Biochemist: The target is a PIN domain-containing protein from Katanobacteria, possibly just one domain of it: MDIFIDASAFIALWNADDTNHKAAITKSQTLVQENAQVFTSNIVVCEVLTVLSLRISKQKALEFGETVFDNGLNVVLIDEDLQHDSWEIFRKIAGKNVSFFDCTAFALMQSVDVKKVFSFDQDFKKQGFYLV

The starting binder is a nanobody, numbered sequentially along its chain: QVQLVESGGGLVQAGDSLRLSCAASGRRVFFYYIGWFRQAPGKERERVASIEILSGYIDYADSVKGRFTISRDNAKRTLYLQMNTLKPEDTAVYYCAARAQTGETYWGQGTQVTVSS

In silico complex, binder last:
Amino acid sequence: MDIFIDASAFIALWNADDTNHKAAITKSQTLVQENAQVFTSNIVVCEVLTVLSLRISKQKALEFGETVFDNGLNVVLIDEDLQHDSWEIFRKIAGKNVSFFDCTAFALMQSVDVKKVFSFDQDFKKQGFYLV
Amino acid sequence: QVQLVESGGGLVQAGDSLRLSCAASGRRVFFYYIGWFRQAPGKERERVASIEILSGYIDYADSVKGRFTISRDNAKRTLYLQMNTLKPEDTAVYYCAARAQTGETYWGQGTQVTVSS
């Protein structure tokens, strides 16, 4: 597991009207060319399904879900231990704009010693992760 | 390990439609890219249609846009190519291909499509 994919990246990839759509496609193509080992979390998948369903359509959300669930993408479960770690991070971060969802990603990436993230959310960089 | 098998080729008349299928079997592997390629006699293999899995982005060769549609049924592990308004120049062996995250590309053995005028 080398690169974590955040919800902002999936939303940018799957929403053609997203400001970052073109950049997301280019970065995705680079990951493919480098044979990058990508993964995400069940929390990211839940967020993306909800956002795509509400922002675009139920059909777009179903297309994303089938791609993720049926094609063997590595989706790591945020279990009880990771949820506890996420809560500890959330309590310590002072900014009101860092979501609990972001904290689950920080906890997961720290737990597996992954420093690289495919994301358009600058909070990852502020937490010391490398935006690919 | 991973096997791809095409089916649905045959001899048809210009203007006809044909649907190709590509069934995957063996170990379930995350593919970055899946698609259809074709090779006419004496020509190089060319991309016909492809899906990038992370984005869902579909790309078609200019020569088939509006006539061919790529799709898939993930439950059946099957990729499809619907070919409408076939022309003699579509005559080729059609291959499906999938590129794994490991960098390895899997190819089917191909299915012949022949379009007579």

Where do they meet?

Structural biologist: The site includes the target's helical residues Leu13, Trp14, Ser28, Val32, Thr67 and Asp70, plus Ile5 and loops spanning Asn35 to Val38 and Asn71 to Leu73. All three binder CDRs and some framework residues reach it. Every structure and binding effect here is computed, not observed. Each trial is compared with the best design so far, the reference.

Biochemist: Would V29I+Y57L be expected to disrupt binding?

Structural biologist: No, it is predicted to enhance it, and the pair becomes the reference. In CDR1, Ile29 only grazes the target's Asn71, as valine did. In CDR2, Tyr57 had no consistent contact, whereas Leu57 brushes the target's Ile25 and Gln29. Leucine may fit that helix better, but either mutation could be responsible.

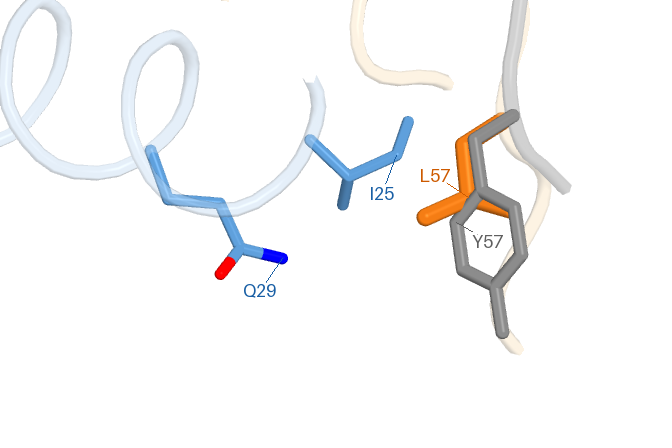
Y57L beside target Ile25 and Gln29, with the old side chain gray, the new one orange and target residues blue. The close-ups each come from a single predicted structure, whose polar contacts are dashed; the text follows the consensus of the predictions, so the two can differ.

Biochemist: S55W+T102N: keep or toss?

Structural biologist: Toss; predicted binding worsens sharply. In CDR2, Ser55 rests against the target's Leu13, and tryptophan reaches Ile25 as well. In CDR3, Asn102 skims the target's Gln37, where threonine also skimmed Asn35. Elsewhere, binder Tyr33 leaves the target's Val32, and binder Glu52 and Arg72 lose hydrogen bonds to Ser28 and Thr67. The bulky indole may displace its neighbours, though it isn't tested alone.

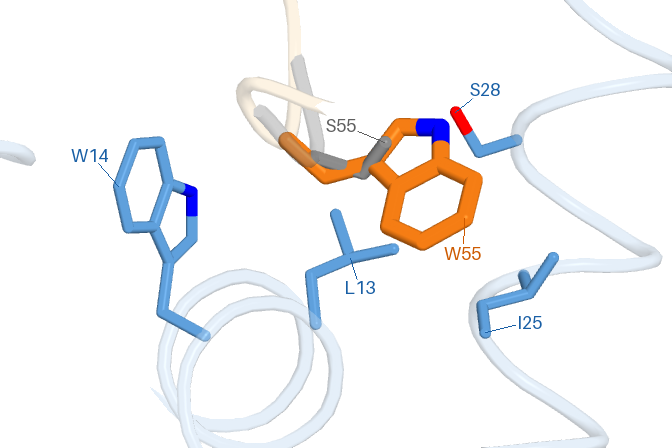
S55W with target Leu13, Trp14, Ile25 and Ser28.

Biochemist: Should Y32P be considered a downgrade from the reference?

Structural biologist: Yes, a predicted downgrade. Tyr32 in CDR1 lies against the target's Val32, Asn35, Ala36 and Val38 and hydrogen-bonds to the Ala36 backbone. Proline keeps only Val32, and binder Tyr33 loses its packing. Binder Arg99 and Gln101 gain hydrogen bonds to the target backbone at Gln33 and Ala36, apparently too little compensation.

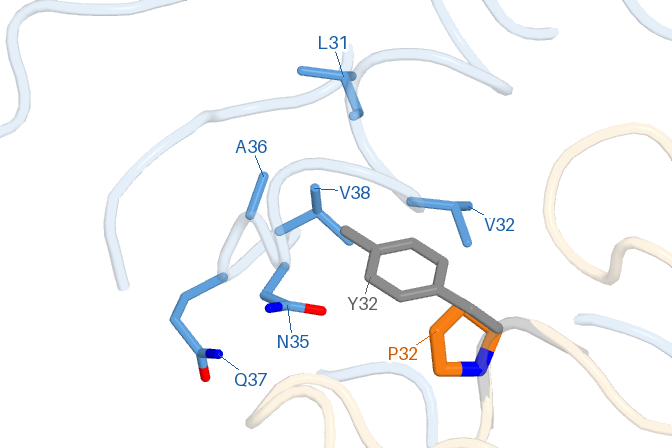
Y32P with target Leu31, Val32 and Asn35 through Val38.

Biochemist: Can you tell me whether E52L improves the predicted affinity?

Structural biologist: Yes, it does, and Leu52 joins the reference. Glu52 in CDR2 hydrogen-bonds to the target's Ser28 and packs against Val32, while leucine hardly meets either. Contacts alone don't explain the gain. Perhaps stripping water from a carboxylate beside a hydrophobic residue costs more than its hydrogen bond repays.

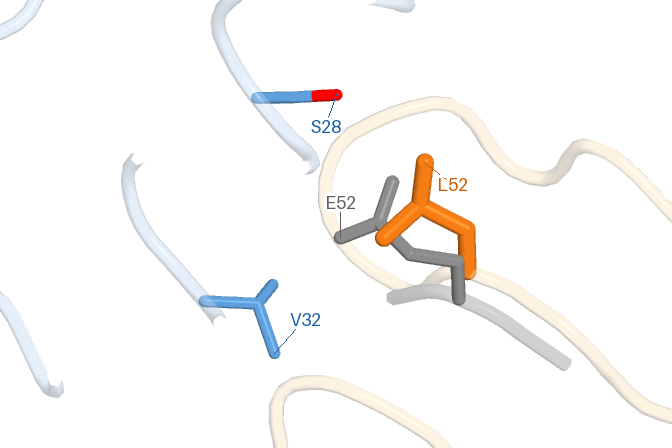
E52L with target Ser28 and Val32.

Biochemist: True or false: I29T+L52S would outperform the reference.

Structural biologist: False, the two roughly tie in predicted binding, so the reference stands. Thr29 grazes the target's Asn71 as before, and Ser52 makes no lasting contact. Binder Phe30 and Asn74 lose their packing on the target's Asn71 and Asp70 at little apparent cost. The tie suggests that shedding the charge at 52 matters more than having leucine there.

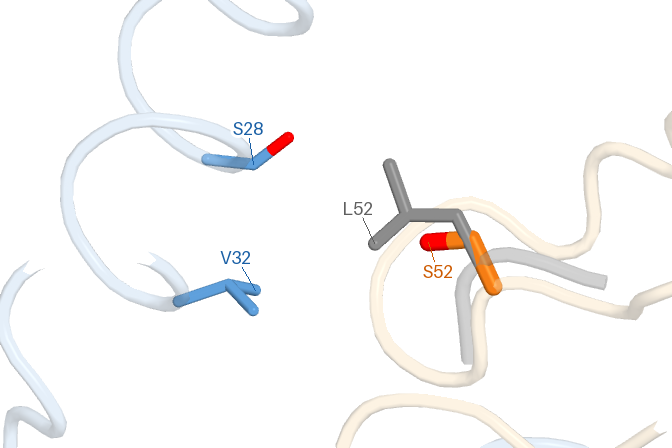
L52S with target Ser28 and Val32.

Biochemist: Consider Y32P again, now with Leu52 present. Does it raise, lower or preserve binding?

Structural biologist: It lowers predicted binding. Here tyrosine covers the target's Leu31, Val32, Ala36 and Val38, still bonding to the Ala36 backbone. Proline again retains only Val32, and binder Arg99 again picks up the target's Gln33 backbone. Tyrosine's broad ring and hydrogen bonding seem to matter in both backgrounds, although proline may also strain the loop.

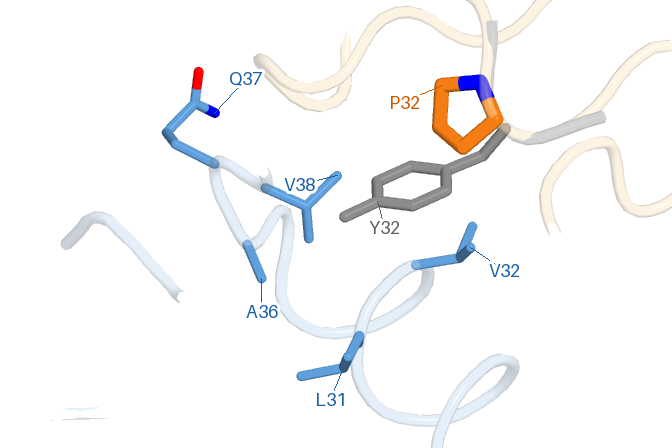
Y32P with target Leu31, Val32, Ala36, Gln37 and Val38.

Biochemist: Would S55L disrupt binding?

Structural biologist: Yes, severely, by the prediction. Serine sits against the target's Leu13, but with leucine the binder cannot be placed reliably, so there are no new contacts to interpret. Together with the tryptophan variant, this suggests too little room for a large side chain, even a hydrophobic one.

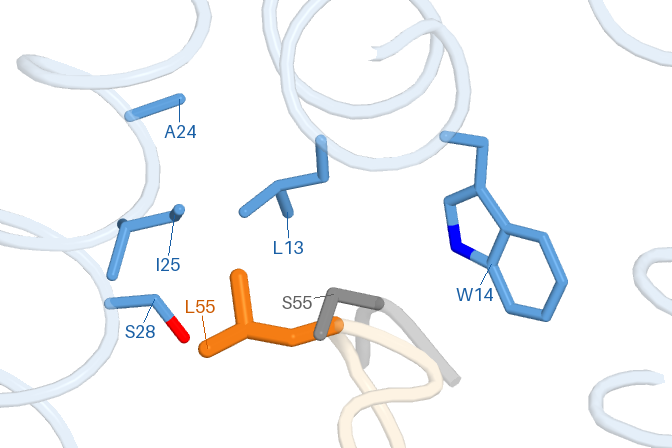
S55L with target Leu13, Trp14, Ala24, Ile25 and Ser28.

Biochemist: T102K: keep or toss, binding-wise?

Structural biologist: Toss; computed binding worsens. Threonine and lysine both just skim the target's Asn35 and Gln37, so the contacts offer no explanation. A long, charged side chain may simply suit this edge of CDR3 poorly.

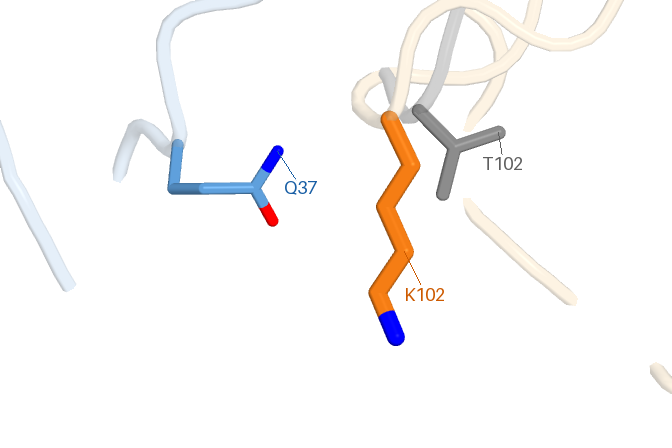
T102K with target Gln37.

Biochemist: Is F31A+Y33F a downgrade?

Structural biologist: Yes, a large predicted one. Both lie in CDR1. Position 31 only brushes the target's Asn71, before and after. Tyr33 leans on the target's Val32, whereas Phe33 has no stable contact. Binder Tyr32 gains packing on Asn35, but binder Leu57, which rests on the target's Ile25 in the reference, comes away. The Phe31 ring or the Tyr33 hydroxyl might support the loop's shape; this pair cannot tell us which.

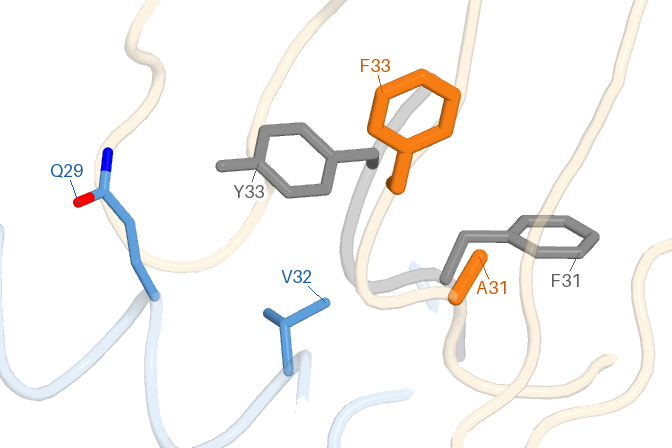
Y33F and F31A with target Gln29 and Val32.

Biochemist: Does L54E improve affinity for the target?

Structural biologist: No, predicted affinity drops steeply. Leu54 in CDR2 packs against the target's Ile5, and its backbone hydrogen-bonds to Trp14. The glutamate variant finds no convincing binding position. With the target's Phe10, Leu13, Val38 and Leu73 also nearby, this looks like a hydrophobic pocket where burying a charge would be costly.

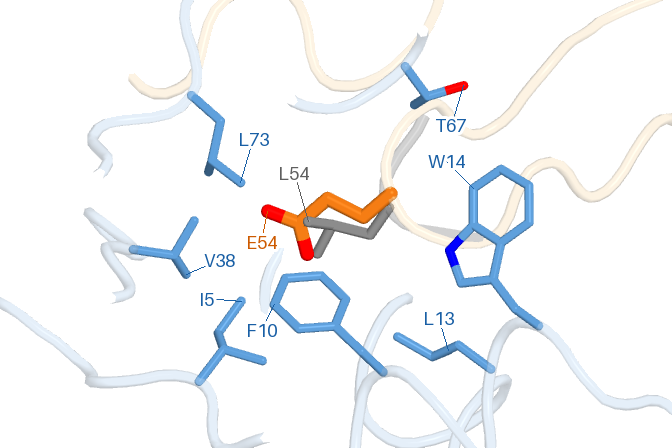
L54E laid onto the earlier design's pose, with target Ile5, Phe10, Leu13, Trp14, Val38, Thr67 and Leu73.

Biochemist: True or false: L57P+R99L would beat the reference.

Structural biologist: False, it is predicted to underperform badly. Leu57 packs on the target's Ile25, while Arg99 in CDR3 hydrogen-bonds to the target's Val32 backbone and to Asn35. The variant's placement is too uncertain to read. Proline could distort CDR2, and leucine's side chain cannot donate hydrogen bonds, so either could be at fault.

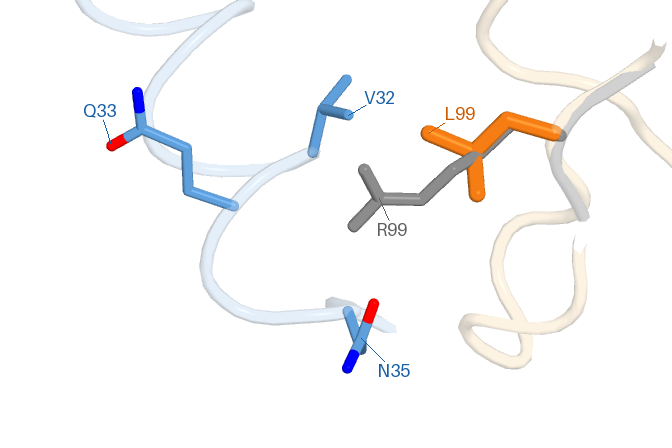
R99L with target Val32, Gln33 and Asn35.

Biochemist: Consider L57I. Does it raise, lower or preserve binding?

Structural biologist: It roughly preserves predicted binding, and the reference keeps leucine. Both isomers nestle against the target's Ile25, so this contact seems indifferent to where the side chain branches.

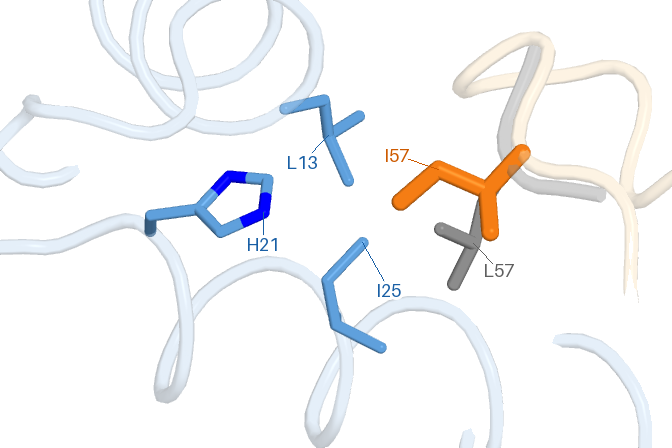
L57I with target Leu13, His21 and Ile25.

Biochemist: Would I29H+L54M disrupt binding?

Structural biologist: Yes, predicted binding suffers greatly. His29 grazes the target's Asn71, as isoleucine does. Met54 keeps the backbone hydrogen bond to the target's Trp14 but lies against Ser28 instead of Ile5. The pocket may need leucine's branched shape as well as its hydrophobicity, although histidine could share the blame.

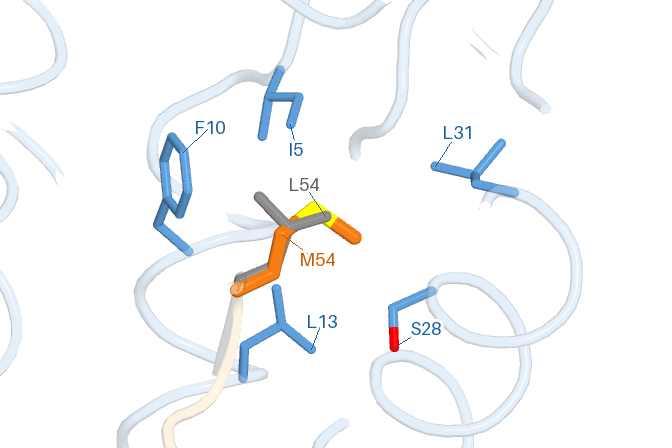
L54M with target Ile5, Phe10, Leu13, Ser28 and Leu31.

Biochemist: S55A+T102S: keep or toss?

Structural biologist: Keep; predicted binding improves, making this the reference. Ala55 packs on the target's Leu13 as serine did, and Ser102 skims Asn35 and Gln37 as threonine did. The unchanged contacts don't identify a cause. Alanine plausibly suits a tight hydrophobic spot by staying small while dropping a hydroxyl, but neither mutation is tested alone.

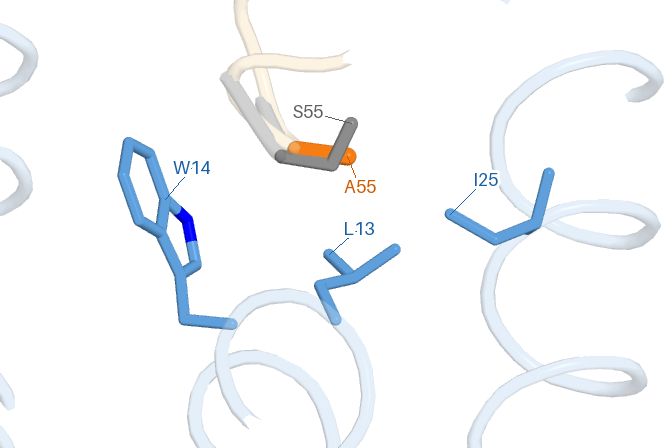
S55A with target Leu13, Trp14 and Ile25.

Biochemist: Should L54K count as a downgrade?

Structural biologist: Yes, a severe one in the prediction. Leucine holds the target's Ile5 and Trp14 contacts, whereas lysine leaves the binder without a dependable placement. As with glutamate, the likely problem is a charge among hydrophobic residues, whatever its sign.

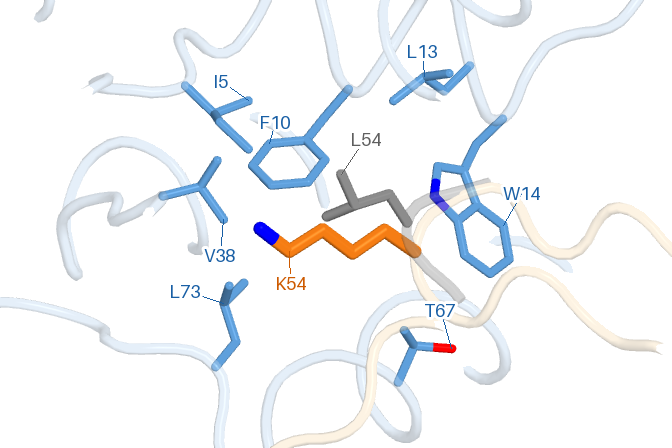
L54K laid onto the earlier design's pose, with target Ile5, Phe10, Leu13, Trp14, Val38, Thr67 and Leu73.

Biochemist: Which design is best overall?

Structural biologist: The one carrying V29I+E52L+S55A+Y57L+T102S, predicted to bind far better than the start, with a confidently modelled interface: QVQLVESGGGLVQAGDSLRLSCAASGRRIFFYYIGWFRQAPGKERERVASILILAGLIDYADSVKGRFTISRDNAKRTLYLQMNTLKPEDTAVYYCAARAQSGETYWGQGTQVTVSS

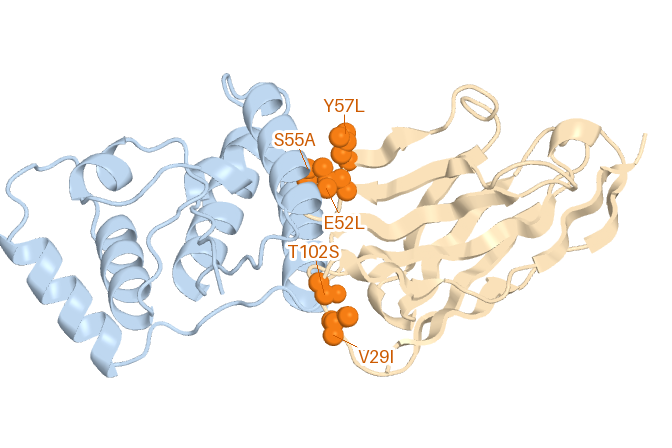
The final complex, target pale blue and binder pale orange, with side chains that differ from the start as orange spheres.

Biochemist: So what does this target want from a binder?

Structural biologist: In CDR2, the predictions favor leucine at 54 against the target's Ile5, a small residue such as alanine at 55 against Leu13, leucine or isoleucine at 57 against Ile25, and an uncharged residue at 52. In CDR1, they favor Tyr32 across the target's Leu31, Val32, Ala36 and Val38, and keeping Phe31 and Tyr33 together.

Binder Arg99 hydrogen-bonds to the target's Val32 and Asn35, though it is never changed alone. Other contacts go untested: binder Gln101 with the target's Gln37 and Val38, and binder Arg28, Phe30, Arg72 and Asn74 along the target's Asp70 to Leu73.

The predictions argue against either charge at binder position 54, bulk at 55, proline at 32 and lysine at 102.